# A nanobody against guanylate kinase

The target, guanylate kinase from an Acidobacteriota bacterium (possibly one domain of it): MSIVYIISAPSGSGKSTLVNELRKLVPQLEFSISYTTRPVRGSEQNGREYFFVPRAEFDDMVRKGQFLEYAEVFGNCYGTAQQILDKAQNEGNDLLLDIDVQGAEQIKKKLPEAVSIFVLPPDREKL

The starting nanobody: DVQLQASGGGSVQAGGSLRLSCVASQNVSRIVTMGWYRQVPGSQRERVALIFLDIEDYAGSVEGRFTISRDNAKNSIYLQMNNLKPEDSAVYYCRALYSRIYWGQGTQVTVSS

Backbone model:
């Protein structure tokens, strides 16, 4: 039985570093790459940080019911494809969702057994 | 390859306590997540408690009554089960995520009224 983990953290918490280490250590842990309508920033690459898609393509996926969750934040859309959950379940792999709190709320309604992991920044006593 | 050995099940009256143990054949400090699941005949296995990295997670039905812990020196995790209820009766399974998913053999917990 596949476990869905929802990981979230405030900015600067080291979440991306943690996620990258988990990807190296656990091949049987599927990672969700979200779709977004926002432009590529910096050194980001399509299919790595996000699937960067035009708004029209995103809206088409919404109409076709292809998202497990989706949200609009400051004029840009973000979504998690249902396909990654189906893939993880079919392969018997756990799934890690790196999503914001709005997406997490939608996931918890559809998958009440999903495990919420909130990563806090390192303690401030390292000053 | 990892082997998991669960133990500590038994029969107890409602309100009683039991402590389950799961011993791993590899160093538990390398486990991404380890935890306990239970199954009543005719149902799917359900999550009871787990540790993801150092974060504990509990099913709502056991929160406040059960405590999961890890002992790296003994390559073990434990489930302390207090104030047991008849609905806690099940086969309890240990599950670990190393490079892949591993399951232990079940241990029976029976809580009588």
């Amino acid at each position: 039985m596949s476990i869905v983990y929802i990981i979230s953290a405030p900015s600067g918490s080291g979440k991306s570093t943690l996620v990258n280490e988990l990807r190296k250590l656990v091949p049987q842990l599927e990672f969700s790459i979200s779709y977004t309508t926002r432009p590529v920033r910096g050194s980001e690459q399509n299919g790595r940080e996000y699937f960067f898609v035009p708004r029209a393509e995103f809206d088409d996926m919404v109409r076709k019911g292809q998202f497990l969750e989706y949200a609009e934040v400051f004029g840009n859309c973000y979504g998690t494809a249902q396909q990654i959950l189906d893939k993880a379940q079919n392969e018997g792999n756990d799934l890690l969702l790196d999503i914001d709190v709005q997406g997490a709320e939608q996931i918890k309604k559809k998958l009440p057994e999903a495990v919420s992991i909130f990563v806090l920044p390192p303690d401030r006593e390292k000053l | 390859d990892v082997q998991l050995q669960a133990s500590g099940g038994g029969s107890v009256q409602a309100g009683g306590s039991l402590r389950l143990s799961c011993v791993a054949s590899q160093n538990v400090s390398r486990i991404v997540t380890m935890g306990w699941y239970r199954q009543v005949p005719g149902s799917q296995r359900e999550r009871v408690a787990l540790i993801f990295l150092d974060i504990e997670d509990y099913a709502g039905s056991v929160e406040g009554r059960f405590t999961i812990s890890r002992d790296n020196a003994k390559n073990s995790i434990y489930l302390q089960m207090n104030n047991l209820k008849p609905e806690d009766s099940a086969v309890y399974y240990c599950r670990a995520l190393y490079s892949r998913i591993y399951w232990g053999q079940g241990t029976q917990v029976t809580v009588s009224s």

Numbering is sequential along each chain, with no antibody scheme. The target site combines strand residues (Ile3, Tyr5, Ile7, Val115, Ile117), helical leucines (Leu18, Leu22, Leu25) and loops containing Met1, Val26, Gln28, Asp94 and Glu113. The binder meets this largely hydrophobic surface with its three CDR loops and two framework residues, Tyr37 and Arg47.

All structures and binding effects here are inferred by computation, not observed. Each design makes replacements in the baseline, the best binder sequence so far, and is compared with it.

Design 1. Arg95Met/Arg100Thr greatly underperforms in silico, yields no reliable pose and is set aside. In the baseline's CDR3, Arg95 forms a salt bridge with target Asp94 and a hydrogen bond to the target Met1 backbone, while Arg100 rests against target Gln28. Methionine cannot supply those polar bonds and threonine has little reach, so either loss could matter.

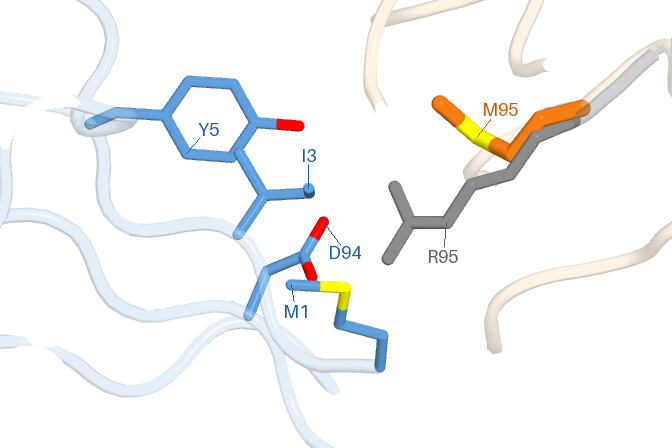
Arg95Met, overlaid on the baseline pose, with target Met1, Ile3, Tyr5 and Asp94 (in close-ups, old side chains are gray, new ones orange and target residues blue). Each close-up shows one of several predicted models, with close polar atoms joined by dashes; the description keeps to bonds found in a majority of the models.

Design 2. With Ser99Gly/Ile101Thr, predicted binding is reduced and the pose is uncertain, so the baseline stays. Both CDR3 residues only graze the target, Ser99 near its Val26 to Gln28 and Ile101 near its Gln28 and Gly92 to Asp94. Such light contacts explain little, though glycine may loosen the loop and threonine offers less nonpolar surface.

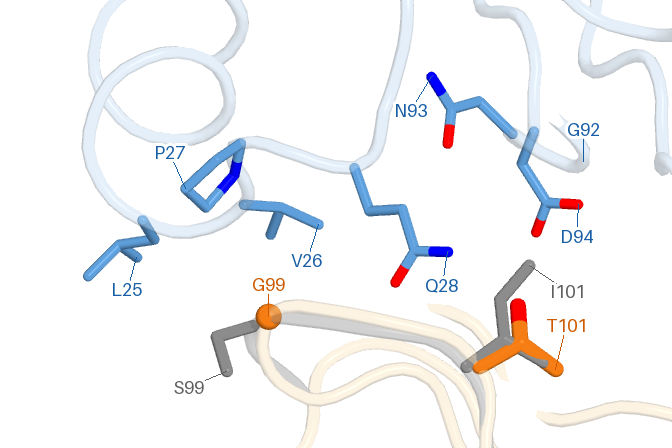
Ile101Thr/Ser99Gly, overlaid on the baseline pose, with target Leu25 to Gln28 and Gly92 to Asp94.

Design 3. Thr33Ser/Tyr98Lys outperforms in silico and becomes the baseline. Position 33 in CDR1 still just brushes target Tyr5, as position 98 in CDR3 does target Leu25 and Val26. The gains appear nearby: binder Val32 now meets target Leu25, and binder Leu97 meets target Tyr5. The loops may settle closer, but neither replacement can be credited alone.

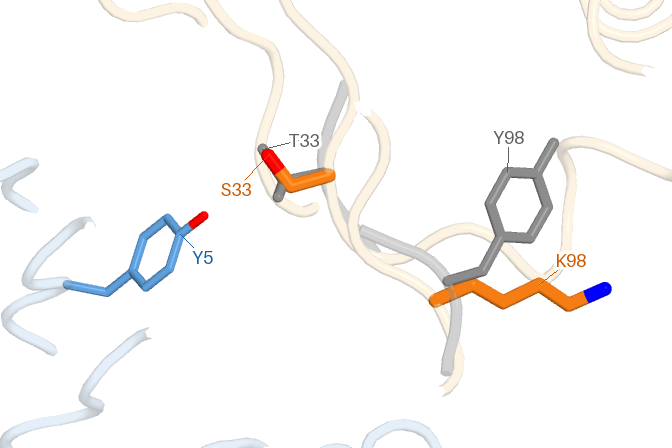
Tyr98Lys/Thr33Ser, with target Tyr5.

Design 4. For Val28Ile/Arg30Asn/Asp54Gly/Ser99Asp the predicted effect is positive, and all four are carried forward. Binder positions 28 and 30 (CDR1) and 54 (CDR2) have no lasting target contact before or after, and position 99 still only skims target Leu25 to Gln28. However, binder Ser33 gains a hydrogen bond to target Tyr5, which suggests an indirect benefit through loop shape.

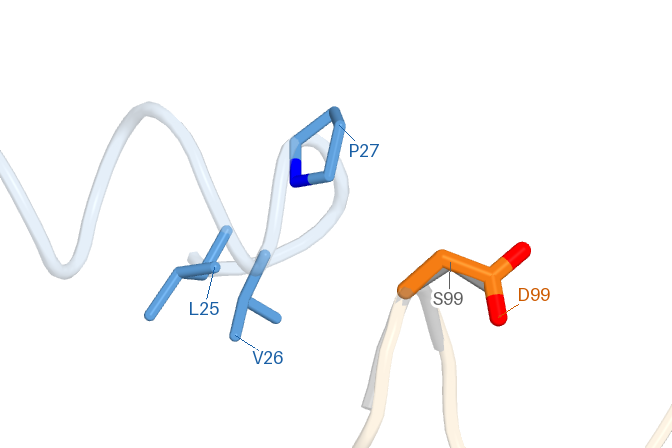
Ser99Asp, with target Leu25, Val26 and Pro27.

Design 5. Phe52Glu/Leu53Tyr/Leu97Gln/Asp99Glu is predicted to be strongly deleterious, gives no dependable pose and is dropped. In CDR2, Phe52 lies against target Tyr5 and Ile117, and Leu53 against target Leu18 and Leu22. Binder Leu97 covers target Tyr5 and Val26, while Asp99 is peripheral. Making three hydrophobic contact residues more polar is probably costly, especially when one brings a charge onto a nonpolar surface.

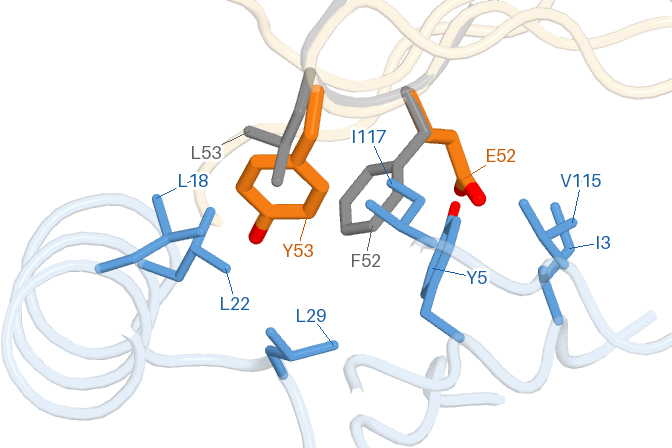
Leu53Tyr/Phe52Glu, overlaid on the baseline pose, with target residues including Tyr5, Leu18, Leu22 and Ile117.

Design 6. Ser33Lys/Leu50Met sharply reduces predicted binding, with no convincing pose, and is not kept. Lysine is long and charged, and may not fit where the small Ser33 hydrogen-bonds to target Tyr5. In CDR2, methionine preserves the hydrophobicity of Leu50 but may fit target Val115 less well. Their shares of the loss cannot be separated.

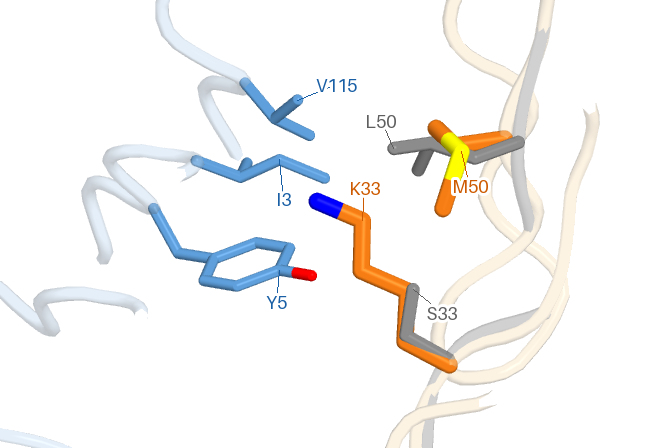
Ser33Lys/Leu50Met, overlaid on the baseline pose, with target Ile3, Tyr5 and Val115.

Design 7. Ile55Val/Glu56Pro improves predicted binding and becomes the baseline. In CDR2, the shorter valine keeps isoleucine's contact with target Ile117, and position 56 has no stable target contact as either residue. Binder Val32 loses target Leu25, while binder Phe52 now also reaches target Ile7 and Val115. Proline may stiffen the loop in a useful shape, though the contacts do not settle the cause.

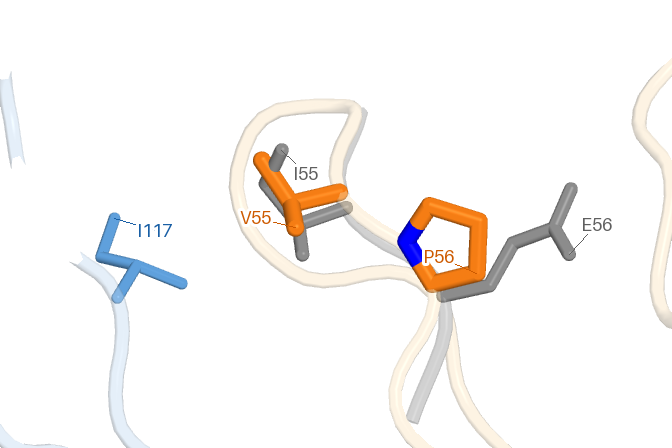
Ile55Val/Glu56Pro, with target Ile117.

Design 8. Phe52Asn/Asp57Ile has a large negative predicted effect and no trustworthy pose, so it is discarded. The binder's Phe52 ring spans target Tyr5, Ile7, Val115 and Ile117, which a small polar asparagine is unlikely to cover. Asp57 in CDR2 touches target Val115, and although isoleucine looks a natural partner for valine, it may contribute to the loss.

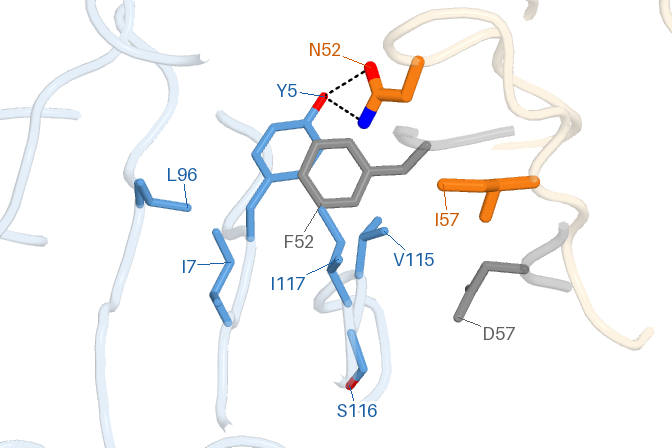
Phe52Asn/Asp57Ile, with target residues including Tyr5, Ile7, Val115 and Ile117.

Design 9. Asp57Ile/Leu97Ile also falls far below the baseline in silico, without a reliable pose, and is rejected. Isoleucine branches closer to the backbone than leucine, which could disturb the fit of binder position 97 against target Tyr5 and Val26. Yet Asp57Ile, beside target Val115, is shared with design 8 and could be responsible in both.

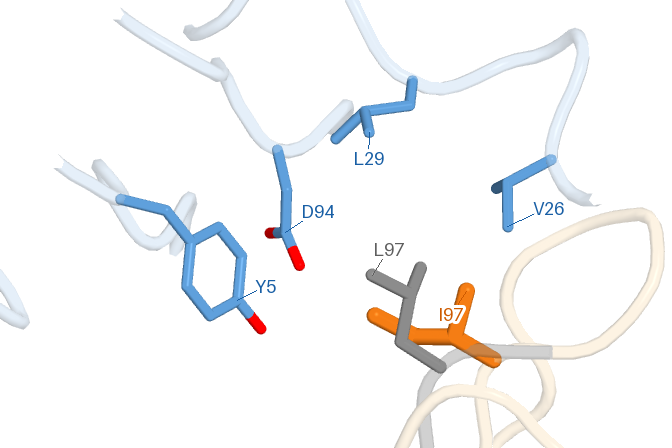
Leu97Ile, with target Tyr5, Val26, Leu29 and Asp94.

Design 10. Under Ser33Leu/Val55Ser/Arg100Phe/Ile101Leu, predicted binding is greatly reduced and the pose is unresolved, so the baseline holds. Leu33 cannot make serine's side-chain hydrogen bond to target Tyr5, and Ser55 offers target Ile117 less nonpolar surface. Phe100 puts a hydrophobic ring by the polar target Gln28, while Leu101 reshapes a side chain that now rests on target Asp94. Any of these could contribute.

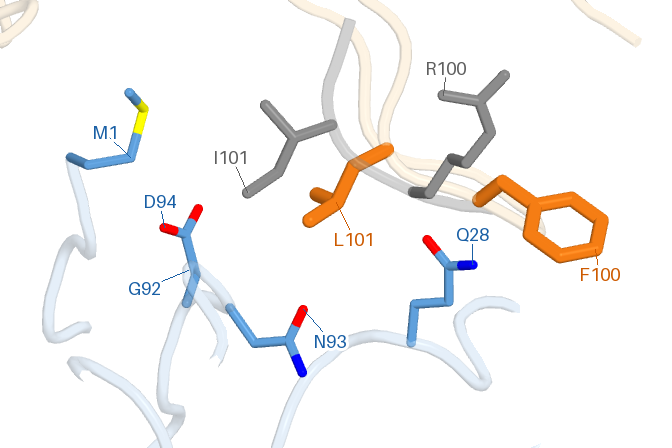
Ile101Leu/Arg100Phe, with target Met1, Gln28 and Gly92 to Asp94.

Design 11. Leu53Phe/Asp99Glu underperforms in silico and is not adopted. Binder Leu53 touches target Leu22 and Ile117, and phenylalanine keeps both while adding target Ile7 and Leu18. Position 99 remains marginal, but binder Val32 loses target Val26. The larger ring may shift the binder at its neighbors' expense, a reminder that extra contacts need not improve a prediction.

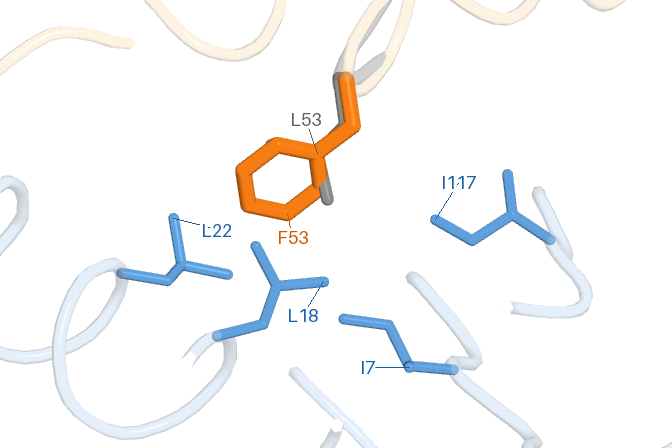
Leu53Phe, with target Ile7, Leu18, Leu22 and Ile117.

Design 12. The predicted effect of Phe52Tyr/Asp99Met is strongly negative, no clear pose emerges, and the baseline stands. Tyrosine adds only a hydroxyl, but that group may lack room or a partner among target Tyr5, Ile7, Val115 and Ile117. Met99 meanwhile replaces a charge with a hydrophobic chain at the interface's edge, which may carry its own cost.

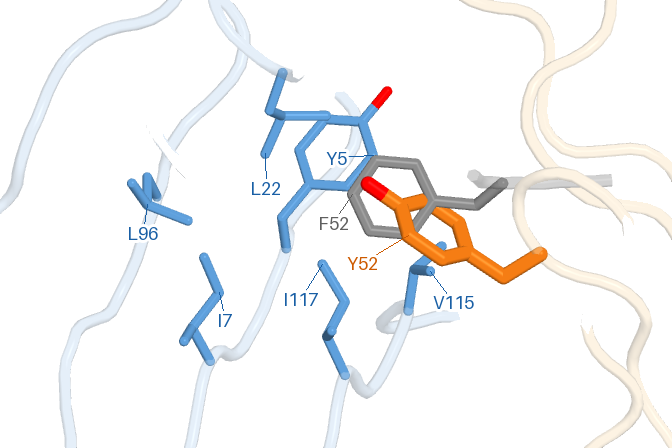
Phe52Tyr, with target Tyr5, Ile7, Leu22, Leu96, Val115 and Ile117.

Design 13. Phe52Tyr/Leu53Thr is predicted to be highly deleterious, again lacks a credible pose, and is dropped. Threonine is shorter and more polar than the leucine that reaches target Leu22 and Ile117. Two large losses with Tyr52 suggest that the target's strands prefer an unsubstituted ring, although neither design tests this alone.

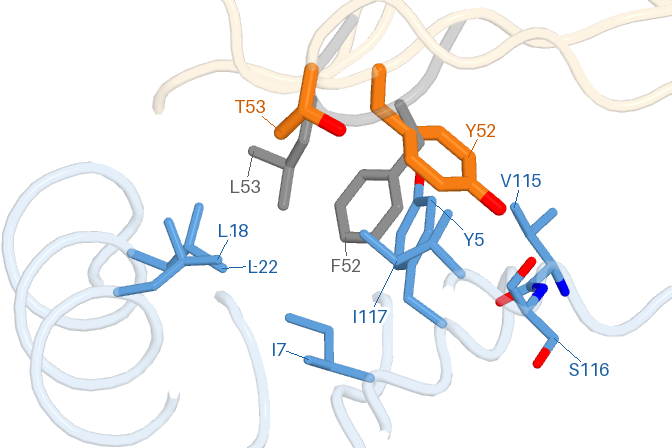
Phe52Tyr/Leu53Thr, overlaid on the baseline pose, with target residues including Tyr5, Ile7, Leu22 and Ile117.

Design 14. Ser33Gly/Arg95Gln underperforms by a wide margin in silico, with no settled pose, and is set aside. Glycine removes the hydroxyl available to target Tyr5. Glutamine is shorter than Arg95, which contacts target Met1 and Ile3, and has no charge to pair with target Asp94. Two polar anchors are therefore probably weakened together.

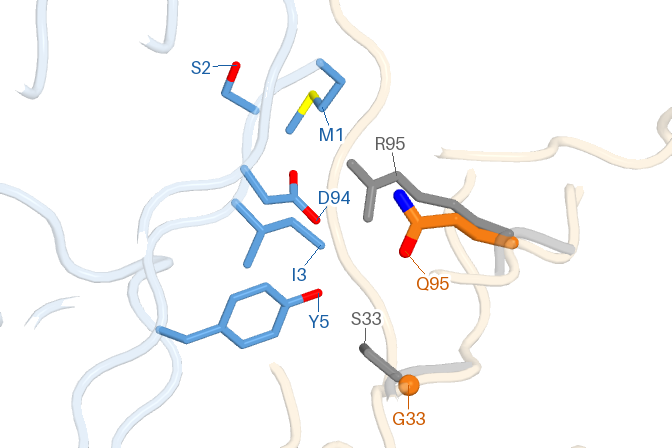
Arg95Gln/Ser33Gly, overlaid on the baseline pose, with target Met1 to Ile3, Tyr5 and Asp94.

Design 15. Asp99Ile/Ile101Leu greatly reduces predicted binding and is not kept. Like aspartate, Ile99 makes only glancing contact with target Leu25 to Gln28. Leu101 gives up isoleucine's contact with target Asp94 and forms a backbone hydrogen bond to target Gln28. CDR3 may have shifted, but these modest changes do not explain so large a loss.

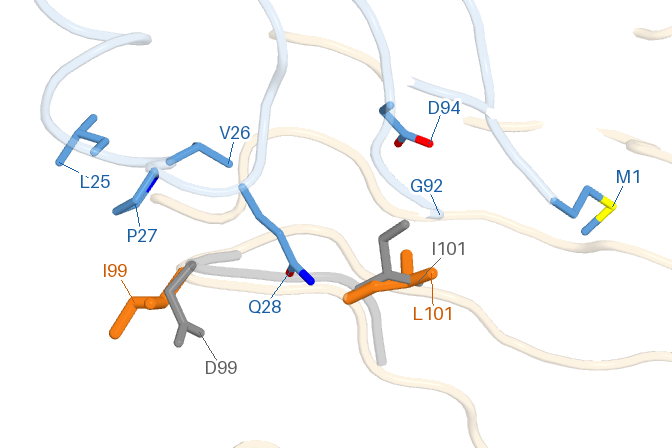
Asp99Ile/Ile101Leu, with target residues including Leu25 to Gln28 and Asp94.

Design 16. For Asp57Thr/Arg95Lys, the predicted effect is large and negative, so the baseline remains. Thr57 still touches target Val115. Lys95 keeps the salt bridge to target Asp94 but loses arginine's backbone hydrogen bond to target Met1 and its contact with target Ile3. Binder Tyr37 also loses target Met1, while binder Arg47 picks up target Ile3. Charge alone may be insufficient at position 95, though Thr57 could share the blame.

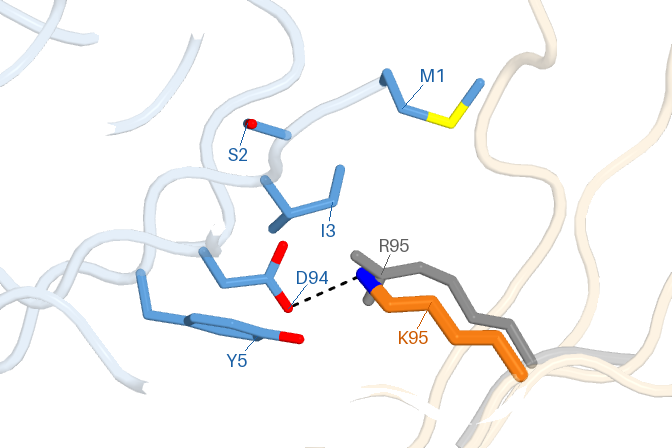
Arg95Lys, with target Met1 to Ile3, Tyr5 and Asp94.

Design 17. Val32Ile/Leu97Arg is predicted to be roughly neutral and does not displace the baseline. Ile32 keeps target Val26 but loses target Leu22. Arg97 leaves target Tyr5 and Val26 to lie against target Leu29 and Asp94, forming a hydrogen bond to target Asn93 and a salt bridge with that aspartate. The new polar bonds plausibly offset the lost hydrophobic contacts.

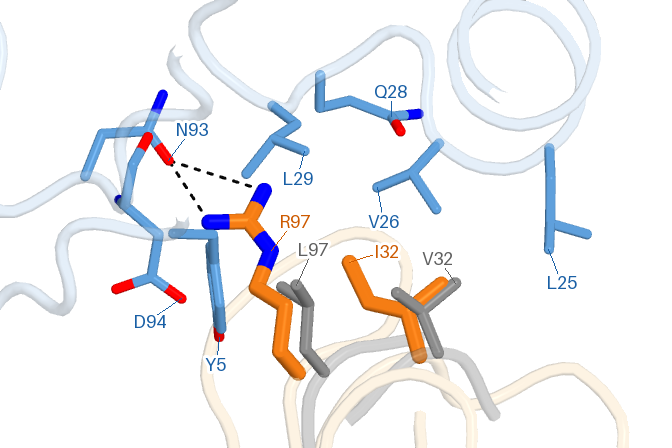
Leu97Arg/Val32Ile, with target residues including Tyr5, Val26, Leu29, Asn93 and Asp94.

Design 18. Phe52Gly/Asp57Glu/Leu97Ala/Ile101Phe heavily underperforms in silico, gives no reliable pose and is discarded. Gly52 removes the ring that covers the target's strands, and Ala97 removes most of the side chain facing target Tyr5 and Val26. Glu57 adds length by target Val115, and Phe101 adds bulk by target Asp94. Lost hydrophobic packing is a likely, though not isolated, cause.

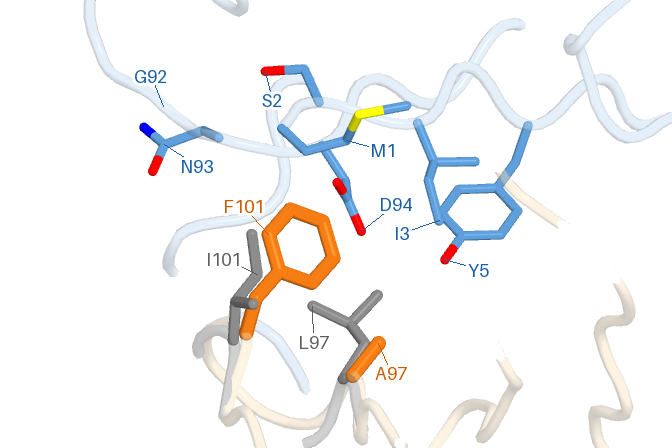
Ile101Phe/Leu97Ala, overlaid on the baseline pose, with target residues including Tyr5 and Gly92 to Asp94.

The best overall is design 7, which carries Val28Ile/Arg30Asn/Thr33Ser/Asp54Gly/Ile55Val/Glu56Pro/Tyr98Lys/Ser99Asp. It far outperforms the starting nanobody in silico, and its interface is predicted with confidence.

Its sequence: DVQLQASGGGSVQAGGSLRLSCVASQNISNIVSMGWYRQVPGSQRERVALIFLGVPDYAGSVEGRFTISRDNAKNSIYLQMNNLKPEDSAVYYCRALKDRIYWGQGTQVTVSS

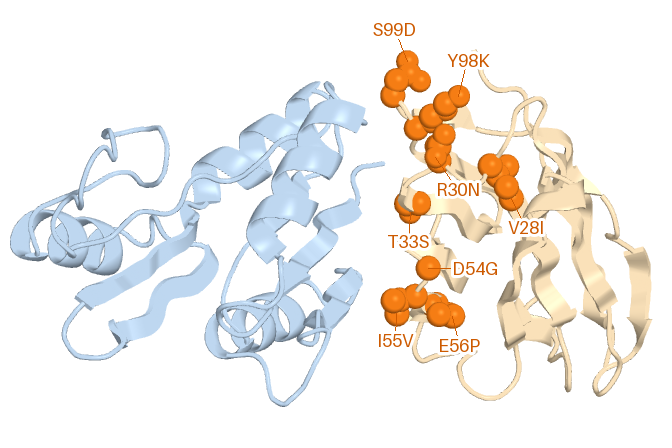
The whole final complex, with the target pale blue, the binder pale orange and side chains that differ from the start as orange spheres.

The predictions favor a closely fitted hydrophobic center on the binder. Phe52 covers target Tyr5, Ile7, Val115 and Ile117, flanked by the aliphatic Leu50, Leu53 and Val55, while Val32 meets target Leu22 and Val26. Position 97 suits leucine against target Tyr5 and Val26, although arginine reaching target Asp94 appears tolerable alongside Ile32.

Around that center, the predictions favor specific polar partners: a small hydroxyl at binder position 33 for target Tyr5, and arginine at 95 for target Asp94 and the Met1 backbone. In the framework, Tyr37 lies against target Met1 and Ile3, and Arg47 forms a salt bridge with target Glu113, though neither is varied. Binder Asp57, Arg100 and Ile101 complete the rim, against target Val115, Gln28 and Asp94 respectively.

The predictions argue against replacing binder Phe52 or Arg95, even with close relatives, and against bulk or glycine at 33. Changes at 53, 57 and 101, and hydrophobic residues at 99, also appear only in designs that underperform. Because replacements always come in groups, these position-specific preferences remain inferences. The predicted gains come from leaving the main anchors in place and adjusting the lightly engaged loop residues around them.